Researcher: How can a nanobody cover a largely helical site where greasy methionine and phenylalanine side chains lie beside serines and positive charges? The target is an anti-anti-sigma regulatory factor from Cyanobium gracile.

Target: MIHPSGILDEVSGRALLGEVCQALSAGEERVVIACEGITFMDSNGFSALVRCLKKVREAGHRLSLQSPGPQMKMVLEMTGTDKIFEVV

Starting nanobody: QVKLEESGGGLVQAGRSLRLSCAASEHTFSSLVVGWFRQAPGKERESVAVIDSDGYPLSYADSVKGRFTISRDNAKKTLYLQMNSLKPEDTAVYYCAAFENLRDRPFSWGQGTQVTVSS

A model of the two together, with the target as the first chain:
């Protein structure tokens, strides 16, 4: 399980994608991102999150978001990407 | 705050094509996720397509996949939507939007352009 915290932006988004790639290399078939520590997701953070999903799916695995906060949920709903993310 | 202005809408017969453009006022456009949204009469506004700052498409609505293509030209501060094989159910006001990283207002919106598809 991966625990990003604070603002999900360009820098922390790149770090998150690196952690996802590391989990895939370690053979994890279900990658879970614990979102409760994310206080805000900016434009580049949102892009990084979608790229994480695509990377995990390209590997034939599953990505889940756990406990997305209200601002994150609003961005996912407004962009229509709430329908492509599995929330647990 | 980014100002957005859509153009290219109009009346078109089903099966034909339109290309929408959205002009942005600020160079910050080039660093933002942007997208096309639409609202049909009596319906809620829905996401049509979203693209990141590098021109990587992030999502398409299922109803438009394979028919619509989102793209951008950052040098011209312009967002595009190529709409092929139009159907009457594509009739809506189309809005351009930019994700401005505001805590209480994540998107800035244009005023919209009407697209009407006749059978």
């Amino acid at each position: 399980m991966i625990h990003p915290s604070g603002i999900l932006d360009e820098v922390s988004g790149r770090a998150l994608l690196g952690e996802v790639c590391q989990a895939l290399s370690a053979g994890e078939e279900r990658v879970v991102i614990a979102c409760e520590g994310i206080t805000f997701m900016d434009s580049n953070g949102f892009s990084a999150l979608v790229r994480c999903l695509k990377k995990v799916r390209e590997a034939g695995h599953r990505l889940s978001l756990q406990s997305p906060g209200p601002q994150m949920k609003m961005v996912l709903e407004m962009t229509g990407t709430d329908k492509i993310f599995e929330v647990v | 705050q980014v100002k957005l202005e859509e153009s290219g809408g109009g009346l078109v017969q089903a099966g034909r094509s339109l290309r929408l453009s959205c002009a942005a006022s600020e160079h910050t456009f080039s660093s933002l996720v942007v997208g096309w949204f639409r609202q049909a009469p009596g319906k809620e506004r829905e996401s049509v397509a979203v693209i990141d700052s590098d021109g990587y498409p992030l999502s398409y609505a299922d109803s438009v996949k394979g028919r619509f293509t989102i793209s951008r030209d950052n040098a011209k501060k312009t967002l595009y939507l190529q709409m092929n094989s139009l159907k009457p159910e594509d009739t809506a006001v189309y809005y351009c939007a930019a994700f401005e990283n505001l805590r209480d207002r994540p998107f800035s919106w244009g005023q919209g352009t009407q697209v009407t598809v006749s059978s």

Modeller: Every structure and outcome here is a computed view of the interface rather than a laboratory measurement. Numbering is sequential along each chain, with no antibody scheme. Swaps are always in the binder, mostly in its binding loops, the CDRs.

Researcher: In CDR2, Tyr56 rests against target Arg51 and Lys54, while Ser59 grazes target Thr79 and Thr81. How does predicted affinity change with Y56F/S59N?

Modeller: Predicted affinity rises, making this the baseline, the design that further swaps build on. Phe56 keeps target Arg51, and Asn59 settles against target Thr81. That closer fit may help, though neither swap is isolated.

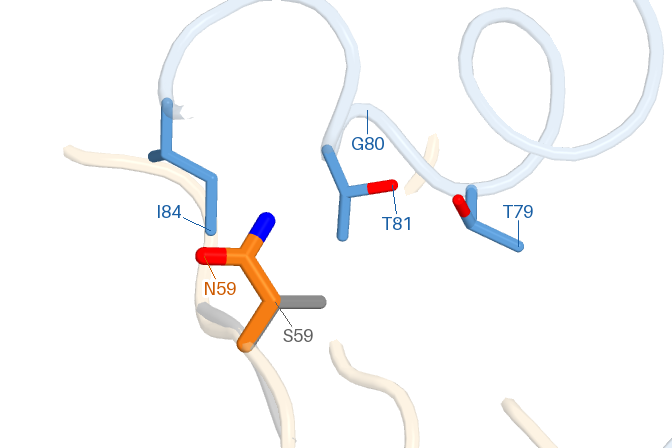
S59N beside target Thr79 and Thr81, with the old side chain gray, the new orange and target residues blue. Dashes in these pictures mark polar contacts in a single prediction; some don't hold up in repeat predictions, and the text doesn't count them.

Researcher: Asp52 in CDR2 hydrogen-bonds to target Ser47 and forms a salt bridge with target Arg51. Does D52N gain or lose affinity?

Modeller: It loses much of its predicted affinity. Asn52 keeps the hydrogen bond and meets target Val50, but a neutral amide cannot form the salt bridge, which probably explains the cost.

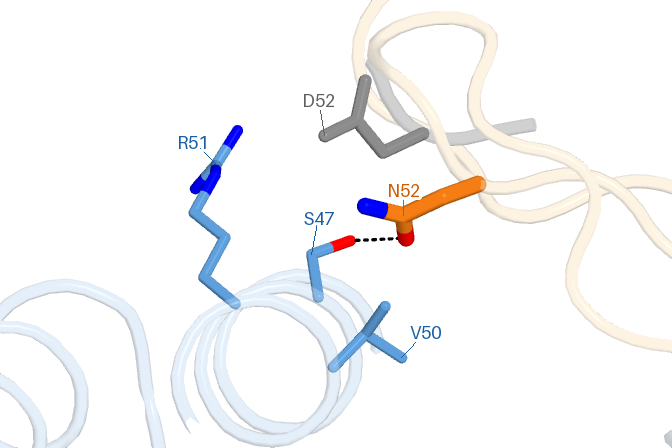
D52N beside target Ser47, Val50 and Arg51.

Researcher: CDR2's Ser53 grazes target Asn44; CDR3's Asn101 touches target Asp42 and hydrogen-bonds to the target's Ser43 backbone. Would S53V/N101I be a step backward?

Modeller: Yes, predicted binding worsens sharply. Val53 makes only faint contact, while Ile101 spreads over target Phe40, Asp42, Ser43 and Val75. Binder Val33 and Asp52 lose hydrogen bonds, perhaps outweighing the added packing.

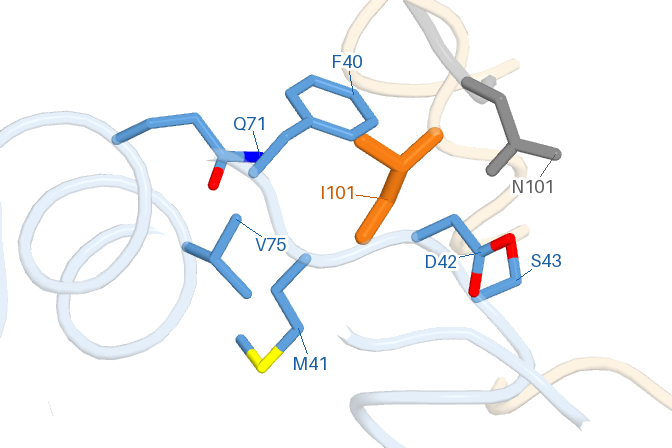
N101I among target Phe40, Asp42, Ser43 and Val75.

Researcher: Binder Asn59 meets target Thr81, and CDR3's Phe107 covers target Met78 and Thr79. What is the impact of N59R/F107T?

Modeller: Strongly negative for predicted binding. No reliable pose emerges, so blaming the lost aromatic ring is only a guess.

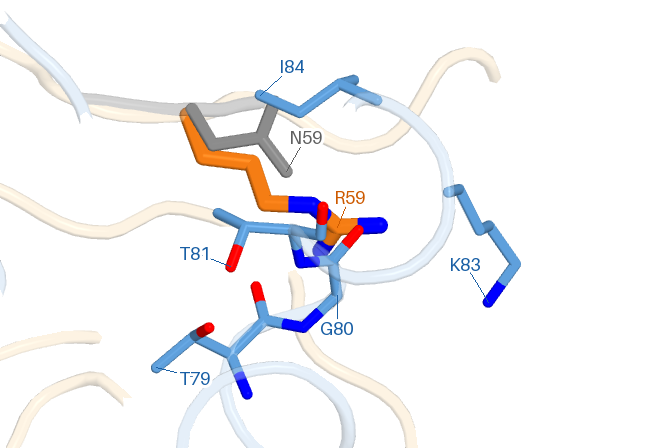
N59R laid onto the earlier pose, near target Thr79, Thr81 and Lys83.

Researcher: CDR1's Val33 touches target Ser43 and Phe46, and CDR2's Leu58 meets target Phe46, Ser47 and Val50. CDR3's Phe99 lies among target Asp42, Ser43, Phe46 and Val75. Is V33E/L58F/F99Q/F107L, which also removes the ring over target Met78, bad news?

Modeller: Yes, predicted binding suffers badly, with no dependable pose. Placing charged and polar groups against target Phe46 may be costly, but the four swaps cannot be separated.

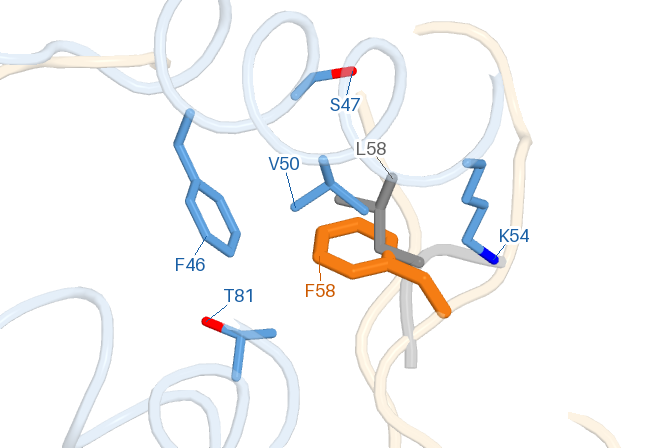
L58F laid onto the earlier pose, near target Phe46, Ser47 and Val50.

Researcher: Leu32 in CDR1 only brushes target Ser43. Does L32W make the binder less sticky?

Modeller: Yes, it is predicted to be less sticky. Trp32 finds no lasting contact, the pose shifts, and binder Val33 loses target Ser43 and Phe46. Despite new contacts elsewhere, the bulky indole seems to unseat its neighbour.

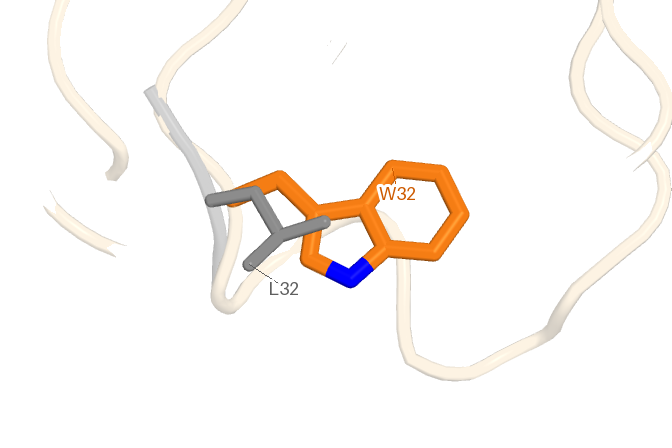
L32W with the old binder laid onto the new pose, and no target residue near enough to draw.

Researcher: Binder Phe107 lies against target Met78 and Thr79. Describe the change in predicted affinity with F107Y.

Modeller: Predicted affinity falls steeply. Tyr107 keeps only target Met78, and binder Val33 loses its backbone hydrogen bond to target Ser43. The added hydroxyl may fit poorly against this largely nonpolar patch.

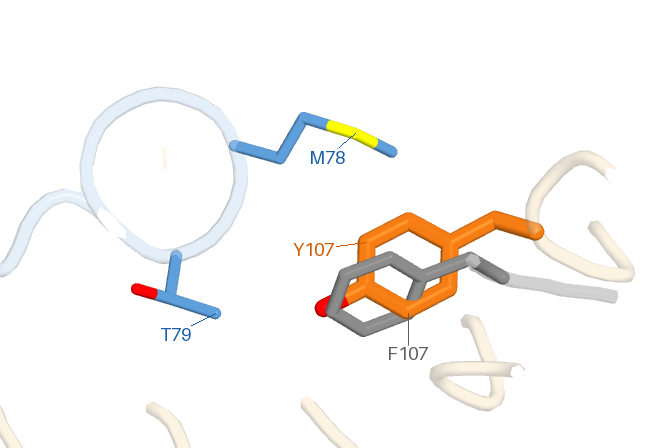
F107Y beside target Met78 and Thr79.

Researcher: Binder Val33 holds target Ser43 and Phe46, while CDR2's Asp54 skims target Arg51 in this baseline. Does V33Q/D54Y gain or lose affinity?

Modeller: It loses heavily in the prediction, and its placement is uncertain. The longer glutamine might crowd the target helix, but there are no contacts to confirm that.

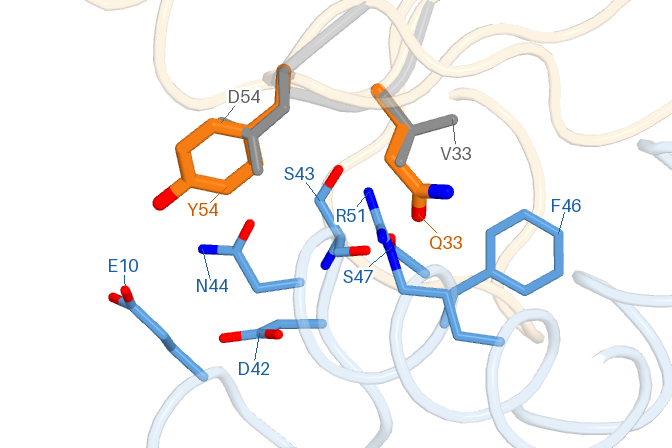
V33Q/D54Y laid onto the earlier pose, near target Ser43, Phe46 and Arg51.

Researcher: Would D54Y/N59P, changing the binder residues beside target Arg51 and Thr81, be a step backward?

Modeller: Yes, modelled binding worsens greatly. Tyr54 reaches target Ser47 and Arg51, and Pro59 meets target Ile84, but binder Asp52 loses both its hydrogen bond and its salt bridge. Packing seems a poor substitute for them.

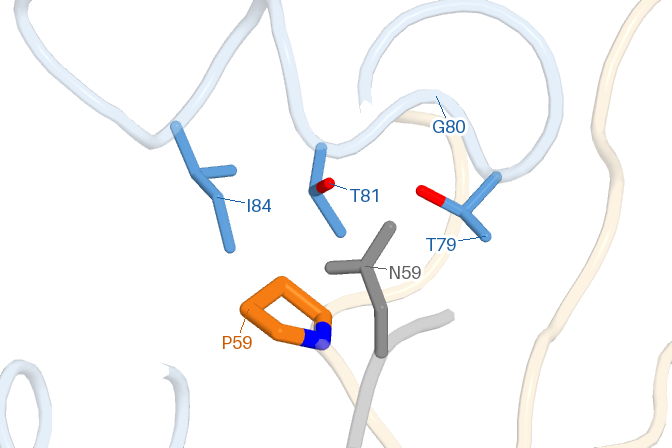
N59P beside target Thr79, Thr81 and Ile84.

Researcher: Back to binder Leu32, at the edge of target Ser43. How would you describe the impact of L32Y?

Modeller: Positive for predicted binding, so Tyr32 joins the baseline. It still only brushes target Ser43, and binder Pro57 loses its backbone hydrogen bond to target Lys54. The contacts do not explain this gain.

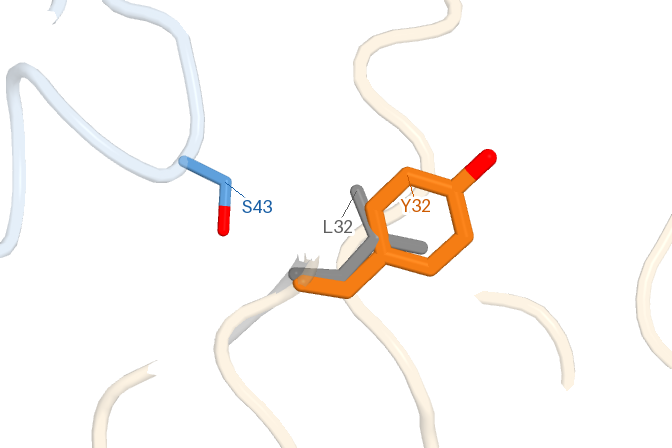
L32Y beside target Ser43.

Researcher: Binder Phe99 nestles among target Asp42, Ser43, Phe46 and Val75. Is F99W bad news?

Modeller: Yes, predicted binding suffers severely. Trp99 holds no stable contact, and binder Val33 loses its hydrogen bond to target Ser43. The larger ring apparently cannot settle in this baseline.

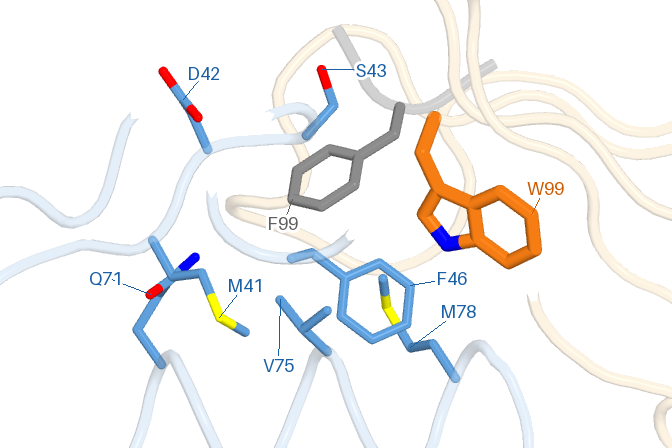
F99W among target Asp42, Ser43, Phe46 and Val75.

Researcher: Binder Phe56 now leans on both target Arg51 and Lys54. D52S/F56W/L58T/F107T changes it along with the salt bridge and the side chains covering target Val50 and Met78. Is the binder less sticky?

Modeller: Yes, far less sticky as modelled, and in a different pose. Trp56 meets target Val50, Lys54 and Ile84, but Ser52 and Thr58 hardly reach the target, and Thr107 has no steady partner. Shrinking several contact residues probably undermines the original arrangement.

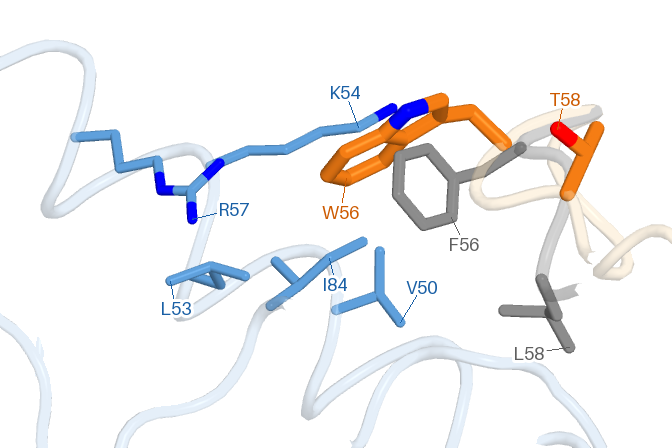
F56W/L58T near target Val50, Lys54 and Ile84, with the old binder laid onto the new pose.

Researcher: What happens to predicted affinity when F56G alone removes the ring against target Arg51 and Lys54?

Modeller: Predicted affinity falls. Gly56 has no lasting contact, and binder Asp52 loses its hydrogen bond to target Ser47, although binder Pro57 and framework Trp109 gain contacts. The ring probably helps by covering the carbon stems of those charged target side chains.

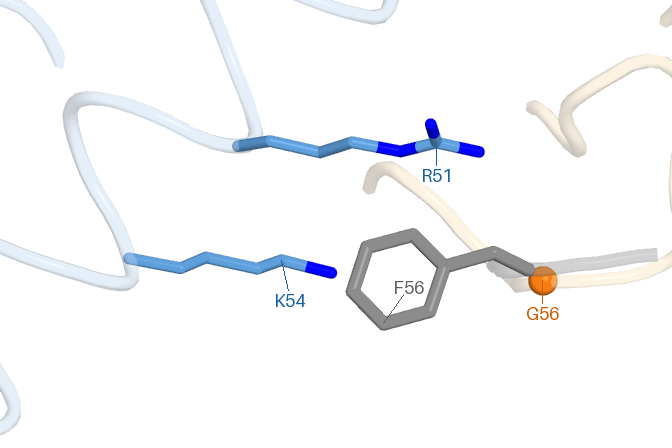
F56G beside target Arg51 and Lys54.

Researcher: Binder Tyr32 grazes target Ser43, and Phe99 sits against target Asp42, Ser43, Phe46 and Val75. Does Y32N/F99W gain or lose affinity?

Modeller: Neither; predicted affinity is about unchanged, so the baseline stays. Asn32 presses on target Ser43, and Trp99 takes over the phenylalanine's contacts, though binder Phe107 loses target Met78. Compared with F99W alone, Asn32 rescues the tryptophan, perhaps by leaving it room.

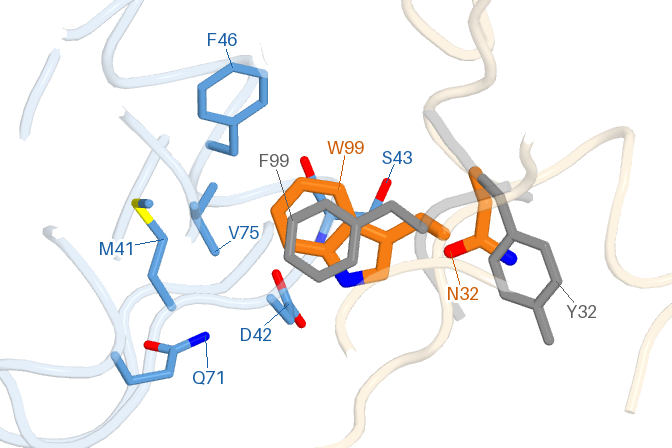
Y32N/F99W among target Asp42, Ser43, Phe46 and Val75.

Researcher: Binder Phe56 and, faintly, Pro57 touch target Lys54. In CDR3, Asn101 bonds to the target's Ser43 backbone, and Arg103 lies on target Phe40. Would F56N/P57V/N101S/R103G be a step backward?

Modeller: Yes, a long one for predicted binding. Asn56 disengages, Val57's backbone bonds to target Lys54, and Ser101 meets target Phe40, which Gly103 scarcely reaches. Lost side-chain contacts in both loops probably add up.

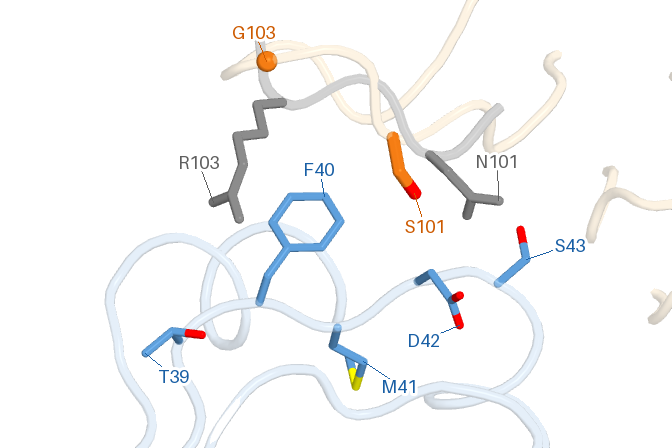
N101S/R103G beside target Phe40, Asp42 and Ser43.

Researcher: Y32N/L58H/N59A/F99A alters binder residues touching target Ser43, Val50, Thr81 and Phe46, respectively. What is its impact?

Modeller: Very negative for expected binding, with no trustworthy pose. Stripping hydrophobic cover from target Phe46 is a plausible cause, but this round cannot establish it.

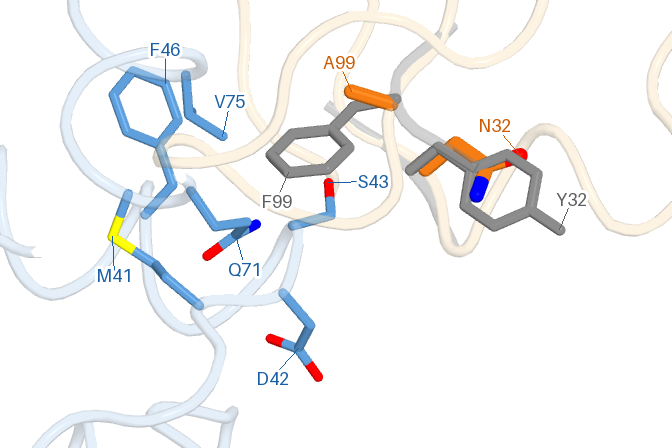
Y32N/F99A laid onto the earlier pose, near target Ser43, Phe46 and Val75.

Researcher: CDR3's Pro106 rests on target Met74 and Met78. Is Y32I/F56H/R103I/P106A bad news, given that it also changes the binder residues by target Ser43, Lys54 and Phe40?

Modeller: Yes, computed binding suffers greatly. Ile32 still grazes target Ser43 and Ile103 keeps target Phe40, but His56 loses steady contact and Ala106 retains only target Met74. Binder Phe99 also loses target Phe46, suggesting a broadly loosened interface.

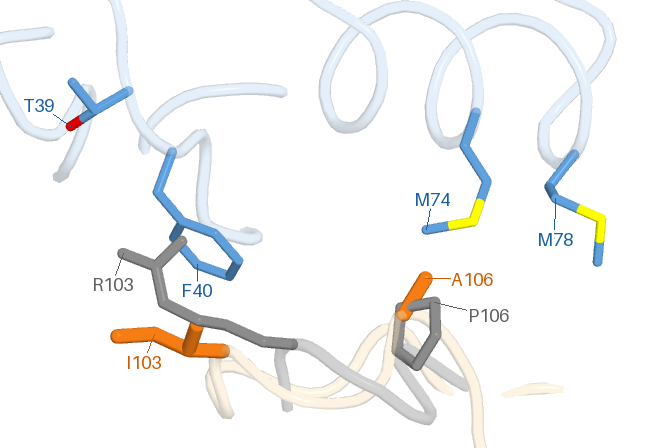
R103I/P106A beside target Phe40, Met74 and Met78.

Researcher: In CDR1, Ser31 and Tyr32 skim target Asn44 and Ser43, respectively. In CDR3, Phe99 sits by target Phe46 and Val75, while Leu102 has no stable partner. Does S31H/Y32N/F99W/L102D make the binder less sticky?

Modeller: No, it is predicted to be stickier, and all four swaps enter the baseline. Asn32 meets target Ser43, and Trp99 fits against target Asp42, Ser43, Phe46 and Val75. That pair alone is neutral, which points to S31H, L102D or both. Yet His31 only brushes target Ser43 and Asn44, and Asp102 target Phe40, so the contacts leave the gain unexplained.

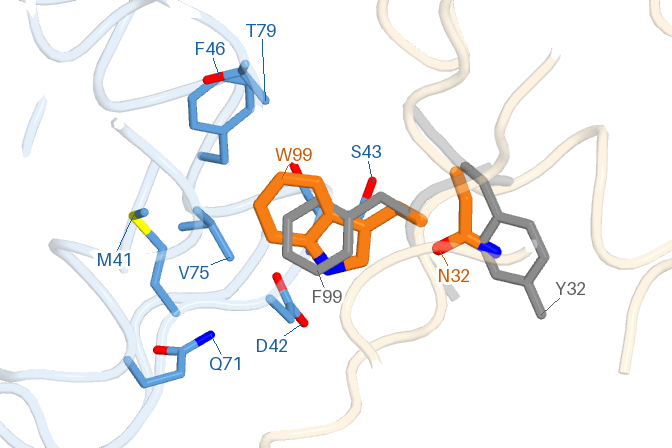
Y32N/F99W among target Ser43, Phe46, Val75 and Thr79.

Researcher: In CDR2, the binder's own Val50 touches target Thr79, and Asn59 touches target Thr81. Describe the change in predicted affinity with V50P/N59K.

Modeller: Predicted affinity drops sharply. Lys59 reaches target Thr81 and Ile84, but Pro50 nearly loses target Thr79. Proline may distort the backbone there, though its effect is not isolated.

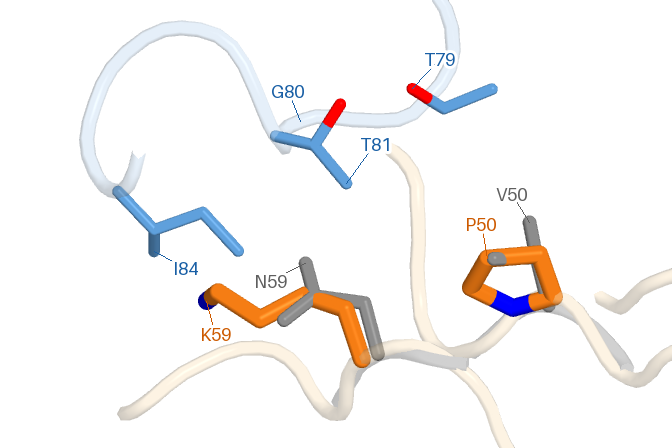
V50P/N59K beside target Thr79, Thr81 and Ile84.

Researcher: Which design comes out best overall?

Modeller: The one carrying S31H/L32N/Y56F/S59N/F99W/L102D. Its predicted binding is far better than the start's, and its interface is modelled with confidence.

Final nanobody: QVKLEESGGGLVQAGRSLRLSCAASEHTFSHNVVGWFRQAPGKERESVAVIDSDGFPLNYADSVKGRFTISRDNAKKTLYLQMNSLKPEDTAVYYCAAWENDRDRPFSWGQGTQVTVSS

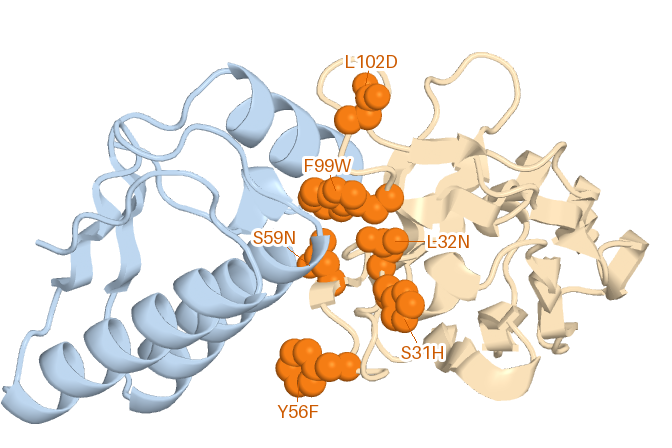
The final complex, with the target pale blue, the binder pale orange and side chains that differ from the start as orange spheres.

Researcher: What does this target want from a binder?

Modeller: The predictions favor hydrophobic cover bordered by well-placed polar groups. Binder Val33, Leu58 and an aromatic at 99 surround target Phe46, with tryptophan fitting only in variants that also carry Asn32. Binder Pro106 and Phe107 cover the target's Met74 and Met78 patch, while binder Val50 and Asn59 meet target Thr79 and Thr81.

At the target's basic edge, they favor a negative charge at binder 52 for target Arg51, with a phenyl ring at binder 56 alongside. Target Ser43 is held by hydrogen bonds from binder Asn101 and the backbone of binder Val33.

They disfavor neutralizing binder Asp52, adding a hydroxyl at 107, removing the ring at 56 or placing tryptophan at 32. Replacing several hydrophobic contacts with small or polar side chains also fares poorly, although those rounds cannot single out one swap.